The target is a MarR-type helix-turn-helix protein from Methanobacteriaceae, a member of a family known for DNA-binding regulators.

Target sequence: MPFEDIPTAPFISIIYREHAKYINENVKQEELSFGLHPLLIIIYRNDGISQEQLAEALHLNESTITRNLKKLEDKGLIEKIKDKRKKIIKVTPKGGNIAQKVMNYDAMWDEKIKENLTDEEYDNFLKILRKISEDLI

The starting design is a 77-residue minibinder: SSEEDLERFLKWMRSLAKSFVNSVENYRRTGDEDFFEEMLGIIDYELGKLLRIARALGISAEEAERILAELIREAAQ

Predicted structure:
């Protein structure tokens, strides 16, 4: 039958899309475009990361990273600092404030997906999701 | 059941329609091309799966597209 044995990917796609909509709606109130919020969060969590380390971690070419970092810098959310031979990236106080708000939106997203689940269902979902995700990275 | 499968199909189609309208409205307000392109790619992928489900339910691709167009009009109100 049409929905029997549907693989996991379409359902992951639905969840990703709905989360993307939610985050985009909330981050636009912080004047942050959708594509920039994950980059800001990574920099916030790894204050002082080099541009080379960031490109490697994200598997992105240097031109893409440079363009997106300039957007964050122009908004006053990060600073690029030369430390000897490396360019390191630090979050500004404004950038840290916005990063914290974005991470709080994730907590609120968790409350949204819990609405139709028991505590046991949610805990099991999270456990399985973590296991699968850790095996893939 | 067949009726339950149709209801799930229509619910998913409606979700795609709402996401498409939201993505267009977001683009008009913000000019965020990255978000718009991301959402269109996701919607296209999901629609491909839904068209295979539609075929299994006896719904032609043309009828499924007509249903989507109607749901888009509803979501835009």
């Amino acid at each position: 039958m049409p929905f029997e044995d549907i693989p996991t990917a379409p359902f992951i796609s639905i969840i990703y899309r709905e989360h993307a909509k939610y985050i985009n709606e909330n981050v636009k109130q912080e004047e942050l475009s959708f594509g920039l919020h994950p980059l800001l969060i990574i920099i916030y969590r790894n204050d002082g990361i080099s541009q080379e380390q960031l490109a490697e971690a994200l598997h992105l070419n240097e031109s893409t990273i440079t363009r997106n970092l300039k957007k964050l810098e122009d908004k006053g959310l990060i600073e690029k600092i030369k430390d000897k031979r490396k360019k390191i990236i630090k979050v500004t106080p404004k950038g840290g404030n916005i990063a914290q708000k974005v991470m709080n939106y994730d907590a609120m997203w968790d409350e949204k997906i819990k609405e139709n689940l028991t505590d046991e269902e949610y805990d099991n979902f999270l456990k399985i999701l973590r296991k699968i995700s850790e095996d893939l990275i | 059941s067949s009726e339950e499968d149709l209801e799930r199909f229509l619910k998913w189609m409606r979700s795609l329609a709402k996401s498409f309208v939201n993505s267009v409205e977001n683009y008009r307000r913000t000019g965020d091309e990255d978000f718009f392109e991301e959402m269109l790619g996701i919607i296209d992928y999901e629609l491909g799966k839904l068209l295979r489900i539609a075929r299994a339910l006896g719904i032609s691709a043309e009828e499924a597209e007509r249903i989507l167009a109607e749901l888009i009009r509803e979501a835009a109100q």

The site runs from the target's N-terminal loop, around Pro2 and Phe3, along the helix that follows, to Phe34. The binder's first two helices lie against it. All structures and outcomes here come from computation, and none has been measured. Each variant is compared with the baseline, the best design up to that point, and every replacement is in the binder.

## R28E and K49W

Arg28, in helix 1, has no steady contact with the target, while Lys49, in helix 2, rests on target Pro10. Would R28E with K49W make a stronger or a weaker candidate?

Prediction: Much stronger, it seems, and both replacements enter the baseline.

Trp49 covers target Pro7 and Pro10, and aromatic rings generally stack well on proline. Glu28 makes no steady contact, but a like-charge encounter between binder Arg29 and target Lys28 disappears. Either replacement, or both, could be responsible.

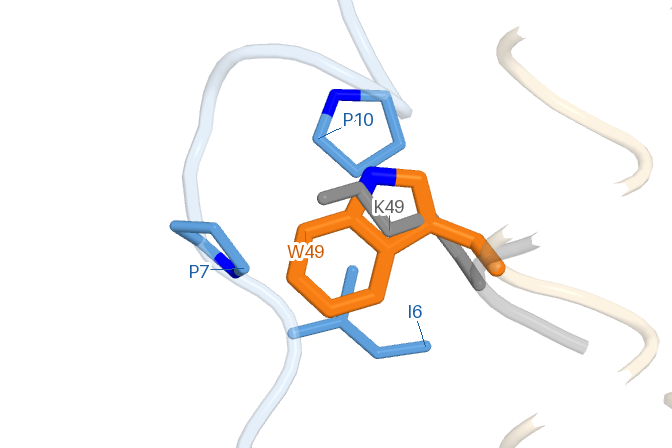
K49W beside target Ile6, Pro7 and Pro10, with the old side chain gray, the new one orange and the target's residues blue. Here and below, any dashes link polar atoms that lie close in one sampled model; only those that persist from model to model count as bonds in the text.

## K18E

Lys18, in helix 1, lies against target Lys21. What would you expect K18E to do to binding, if anything?

Prediction: Probably nothing, so the baseline stands.

Glu18 forms a salt bridge with target Lys21, while several contacts with target Pro2 fade. An exposed charge pair may gain little over contact with water.

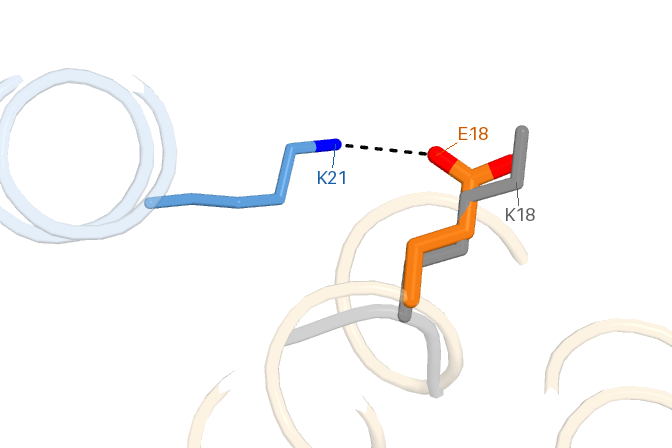
K18E beside target Lys21.

## F35Y

Phe35, in helix 2, sits against target Ala20, Phe34 and Gly35. Is the F35Y variant a poorer binder than the baseline?

Prediction: No, an equivalent one, and Phe35 stays.

Tyr35 still meets target Ala20 and Phe34, and it hydrogen-bonds to target Asn24. The shared aromatic ring probably does most of the work.

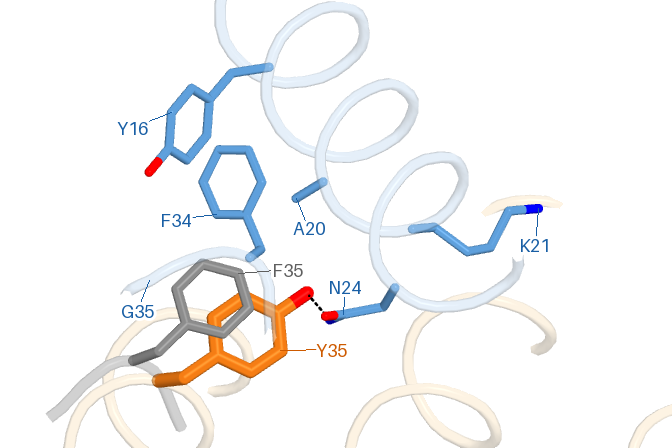
F35Y among target Ala20, Asn24, Phe34 and Gly35.

## E38D and E46A

In helix 2, Glu38 hydrogen-bonds to target Tyr16. Glu46 hydrogen-bonds to target Ser13, touches target Ile14 and forms a salt bridge with target Arg17. What is your call on E38D with E46A: keep, cut or indifferent?

Prediction: Cut; binding worsens sharply.

The variant has no reliable placement on the target. Aspartate shortens the reach toward Tyr16 and alanine removes a carboxylate, so either loss could matter.

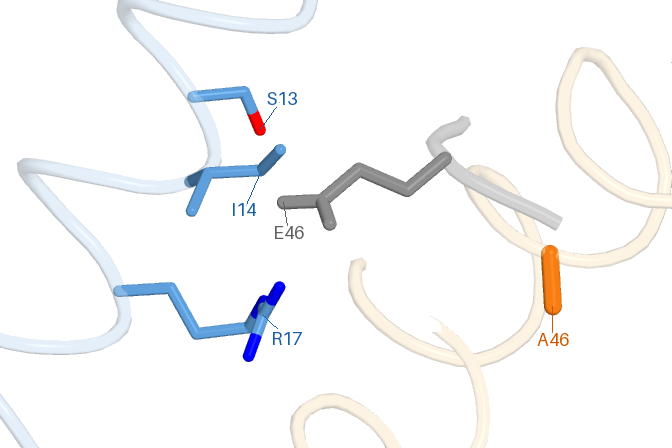
E46A laid onto the earlier design's pose, near target Ser13, Ile14 and Arg17.

## Y45I

Tyr45, in helix 2, lies across target Ala9, Pro10 and Ser13. Could Y45I cost the binder some of its grip?

Prediction: Yes, the grip loosens, and Tyr45 stays.

Ile45 makes no lasting contact, and neighbouring Glu46 loses touch with target Ile14. A short, branched side chain probably cannot span the surface that the flat ring covers.

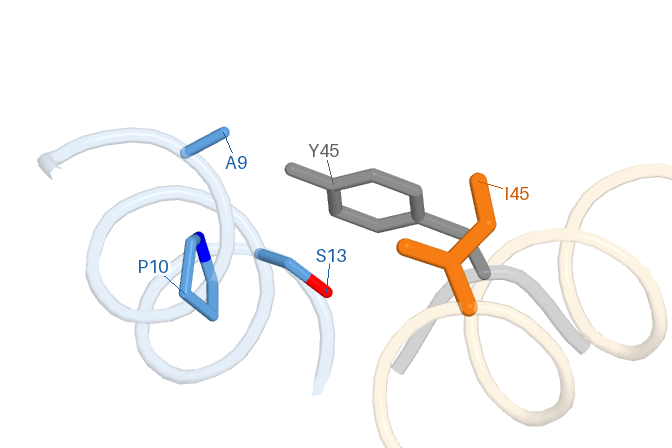
Y45I near target Ala9, Pro10 and Ser13.

## R8M

Arg8, in helix 1, leans on target Phe3. Would R8M make a stronger or a weaker candidate?

Prediction: Neither; it seems equivalent, and the baseline is unchanged.

Met8 leans on the same ring, suggesting that this contact depends on a long side chain more than on charge.

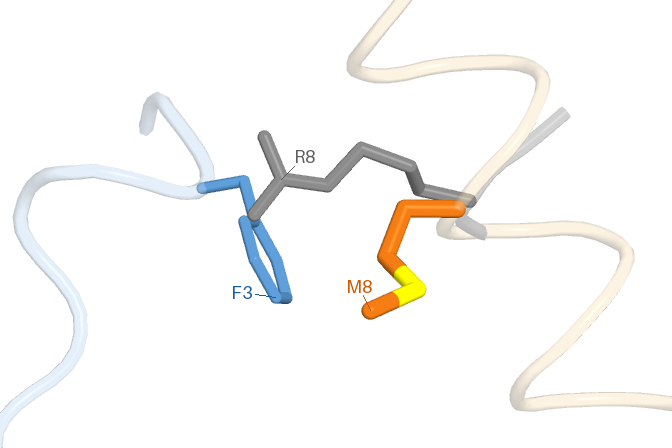
R8M beside target Phe3.

## F35L and E46A

Phe35 rests on target Ala20, Phe34 and Gly35, and Glu46 engages target Ser13, Ile14 and Arg17. What should F35L with E46A do to binding?

Prediction: Probably weaken it greatly, so neither is adopted.

No dependable bound arrangement emerges. E46A now appears in two such variants, which casts suspicion on it, although losing the ring at position 35 may also contribute.

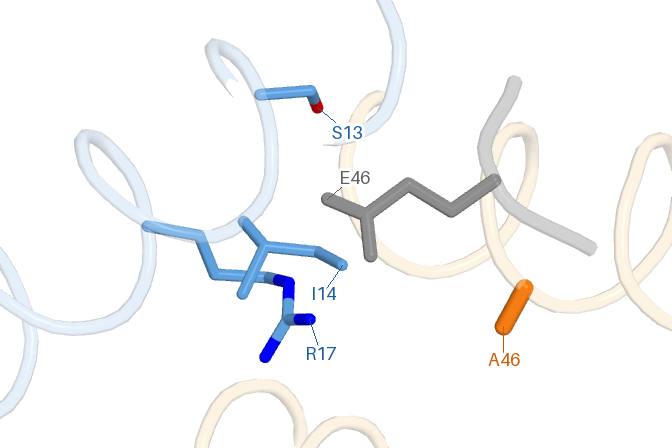
E46A laid onto the earlier design's pose, beside target Ser13, Ile14 and Arg17.

## D32Y

Asp32, in the loop between helices 1 and 2, hydrogen-bonds to target Ser33 and forms a salt bridge with target Lys71. Does D32Y give a poorer binder?

Prediction: No, a comparable one, and Asp32 remains.

Tyr32 lies against target Ser33, Gly35, Leu36 and Lys71. The broader packing plausibly makes up for the lost polar bonds.

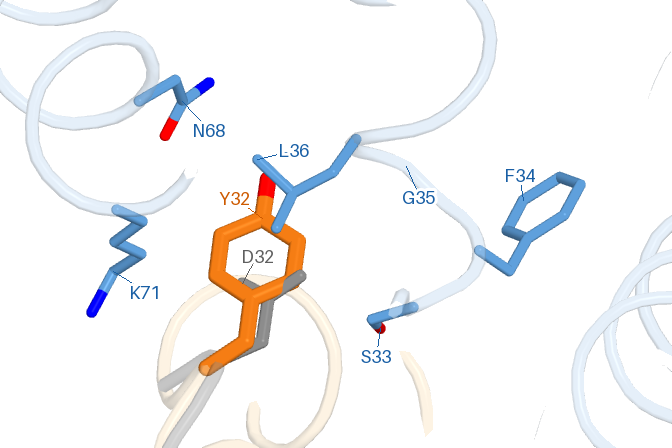
D32Y among target Ser33, Gly35, Leu36 and Lys71.

## D34K

Asp34, early in helix 2, forms a salt bridge with target Arg67. Would you keep D34K, cut it or be indifferent?

Prediction: Cut; binding is far worse.

Lys34 finds no stable partner. The reversal removes the bridge and puts a positive charge near target Arg67 and Lys71, where it is probably repelled.

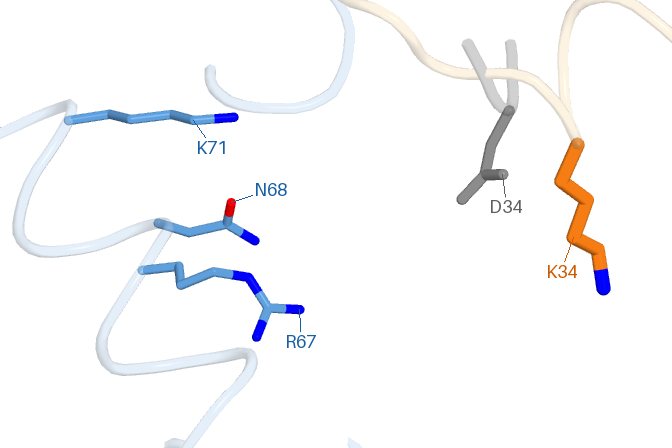
D34K near target Arg67, Asn68 and Lys71.

## F9H and I42V

Phe9, in helix 1, only grazes target Phe3, while Ile42, in helix 2, presses on target Tyr16 and Arg17. Could F9H with I42V loosen the grip?

Prediction: Yes, severely, and both are set aside.

The binder's position becomes uncertain. Valine may leave a gap at the interface, and the more polar histidine may unsettle the binder's own packing. This pair cannot separate those effects.

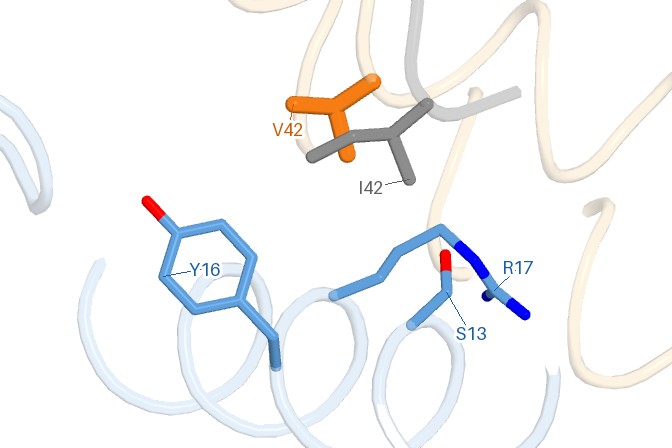
I42V laid onto the earlier design's pose, near target Ser13, Tyr16 and Arg17.

## I43A and E46Q

Ile43, in helix 2, brushes target Arg17, the residue with which Glu46 forms its salt bridge. Would I43A with E46Q make a stronger or a weaker candidate?

Prediction: Far weaker, it seems, and the baseline holds.

No trustworthy complex emerges. Glutamine keeps glutamate's shape without its charge, hinting that the charge matters, but alanine at 43 could also weaken the binder's core.

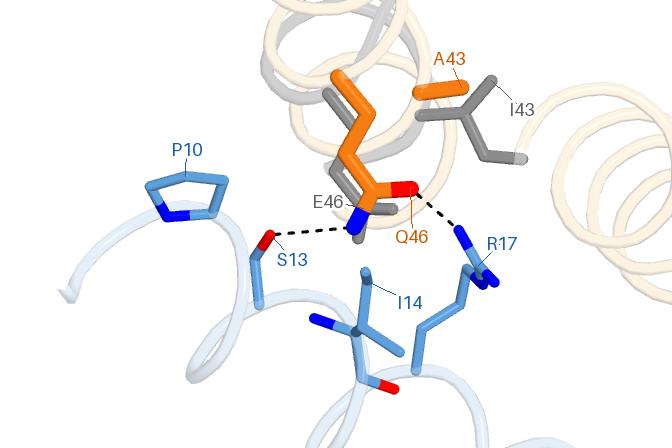
E46Q and I43A near target Ser13, Ile14 and Arg17.

## R29H

Arg29, late in helix 1, touches target Lys28 and hydrogen-bonds to the backbone of target Lys28 and Leu32. What would you expect from R29H?

Prediction: Probably no change in binding, so Arg29 stays.

His29 keeps the contact with Lys28 but loses the hydrogen bonds. These may be dispensable, or offset by a new salt bridge between binder Glu25 and target Lys28.

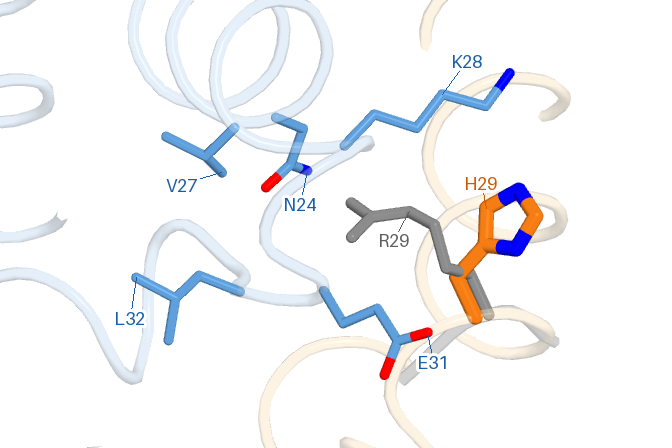
R29H near target Lys28 and Leu32.

## L16P

Leu16, midway along helix 1, rests against target Arg17. Is the L16P variant a poorer binder?

Prediction: Yes, far poorer, and it is dropped.

The variant cannot be placed with confidence. Proline lacks the backbone hydrogen a helix needs, so it probably distorts the stretch that faces target Arg17.

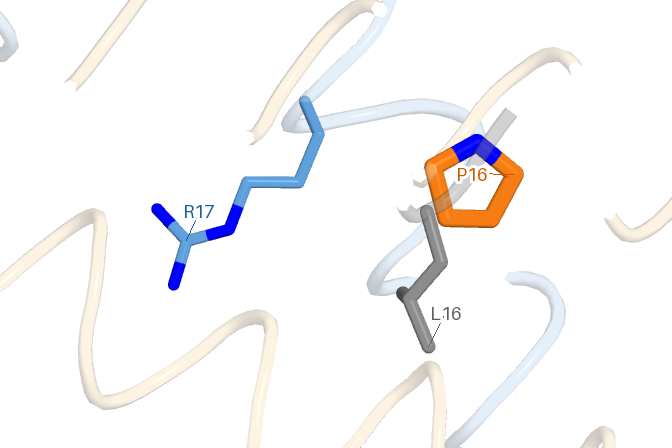
L16P beside target Arg17.

## E46I

Glu46 bonds to target Ser13 and Arg17 and touches target Ile14. What is your call on E46I alone: keep, cut or indifferent?

Prediction: Cut; binding deteriorates badly.

Here a single replacement leaves the binder without a credible bound position. Isoleucine offers bulk but neither polar bond. Together with the alanine and glutamine variants, this suggests that the site needs the carboxylate.

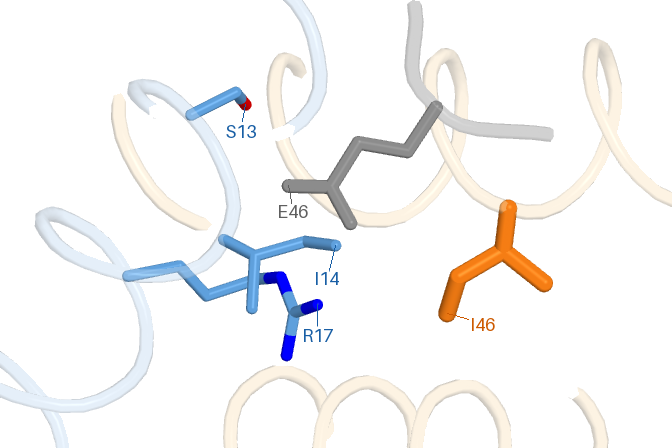
E46I laid onto the earlier design's pose, near target Ser13, Ile14 and Arg17.

## S15R and N22A

In helix 1, Ser15 hydrogen-bonds to target Arg17 and Glu18, while Asn22 touches target Lys21 and hydrogen-bonds to target Asn24. Could S15R with N22A cost some grip?

Prediction: No, the grip stays about as before, and so does the baseline.

Arg15 only skims its target neighbours, and Ala22 still touches target Lys21. The lost hydrogen bonds apparently add little, perhaps because water can replace them.

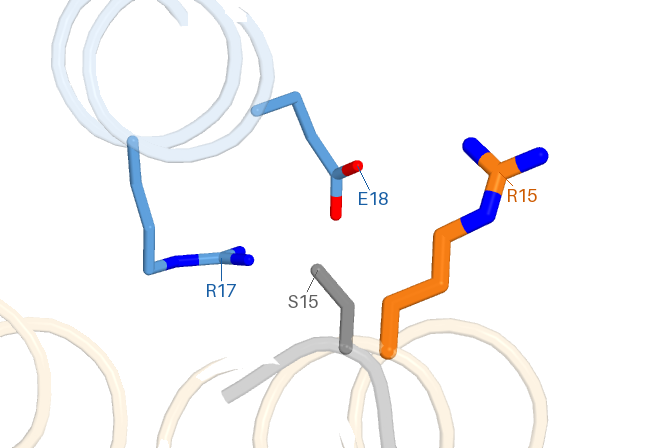
S15R beside target Arg17 and Glu18.

## N26T

Asn26, in helix 1, lies against target Asn24. Would N26T make a stronger or a weaker candidate?

Prediction: Stronger, it seems, and Thr26 joins the baseline.

Thr26 touches both target Asn24 and Ser33. Nearby, binder Asp32 meets target Leu36, and binder Glu33 gains salt bridges with target Arg67 and Lys71. The compact, branched threonine may seat this end of the binder more snugly.

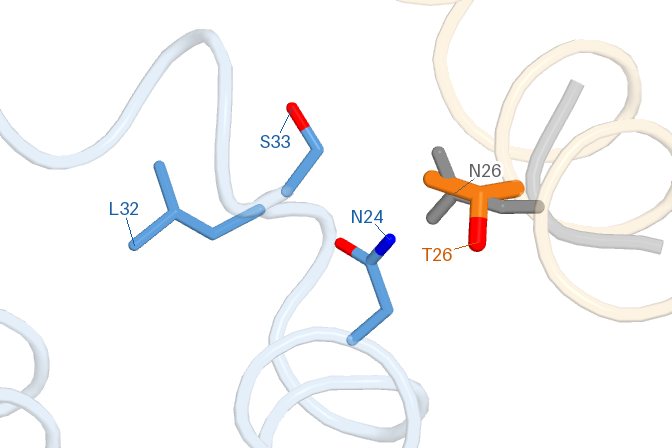
N26T near target Asn24, Leu32 and Ser33.

## L16Y and I53K

Leu16 rests on target Arg17, and Ile53, in helix 2, nestles among target Pro2, Phe3 and Ile6. What would you expect L16Y with I53K to do to binding?

Prediction: Probably weaken it a great deal, so neither is kept.

Tyr16 hardly reaches target Arg17, and binder Ile42 loses contact with it. Lys53 hydrogen-bonds to the backbone of target Met1 and still touches Phe3, but leaves Pro2 and Ile6. A charge in this nonpolar patch and a bulky ring at 16 are both plausible causes.

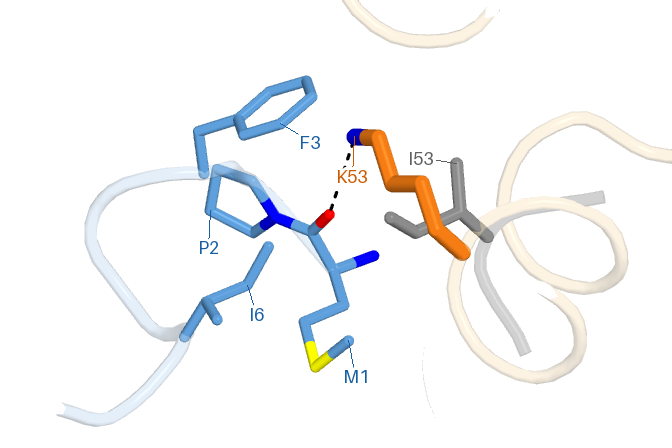
I53K among target Met1, Pro2, Phe3 and Ile6.

## S15M

Ser15 hydrogen-bonds to target Arg17 and Glu18, with its backbone also bonding to Arg17. Does S15M give a poorer binder?

Prediction: No, a similar one, and Ser15 remains.

Met15 keeps the backbone bond and lies against target Glu18. As the arginine variant also suggests, the serine hydroxyl seems optional.

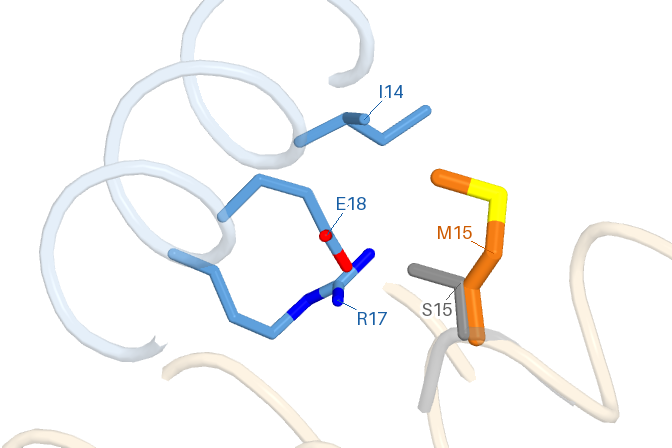
S15M near target Ile14, Arg17 and Glu18.

## R29E

Arg29 touches target Lys28 and hydrogen-bonds to the backbone of target Leu32. Would you keep R29E, cut it or be indifferent?

Prediction: Cut; binding worsens.

Glu29 still touches target Lys28 but forms no salt bridge with it, and binder Glu33 loses its bridges to target Arg67 and Lys71. Histidine gives up the backbone bond without penalty, so the negative charge, near target Glu31, is the likelier problem.

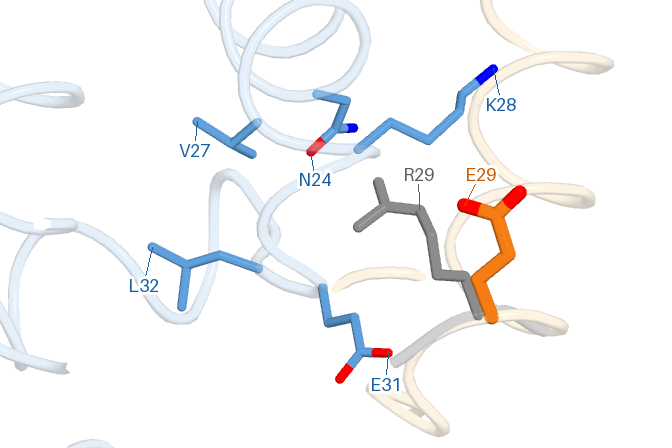
R29E near target Lys28, Glu31 and Leu32.

## What the target wants

The best design carries R28E, K49W and N26T, and is predicted to bind far better than the start.

Final sequence: SSEEDLERFLKWMRSLAKSFVNSVETYERTGDEDFFEEMLGIIDYELGWLLRIARALGISAEEAERILAELIREAAQ

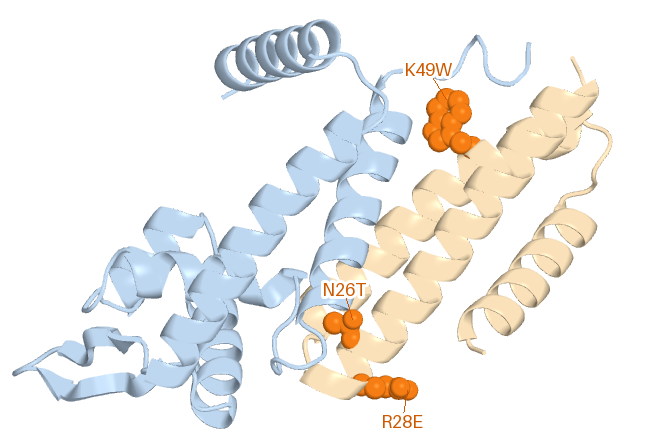
The whole final complex, with the target pale blue, the binder pale orange and the side chains that differ from the start as orange spheres.

At the centre, the predictions favor a glutamate at binder position 46, paired with target Ser13 and Arg17. They favor an aromatic ring at 45, over target Ala9 and Pro10, and an acid at 34, facing target Arg67. Threonine is preferred to asparagine at 26, and phenylalanine or tyrosine serves at 35.

Binder Trp49 on the target's prolines, Ile53 in its nonpolar N-terminal patch and Ile42 against its Tyr16 and Arg17 also look worth keeping, though each is only changed alongside another position. Binder positions 8, 15, 18 and 32 appear tolerant, and a new hydrogen bond or salt bridge does not by itself promise a gain.

The predictions argue against removing the carboxylate at binder position 46, trading the ring at 45 for a shorter branched side chain, or placing a positive charge at 34, a negative charge at 29 or a proline at 16.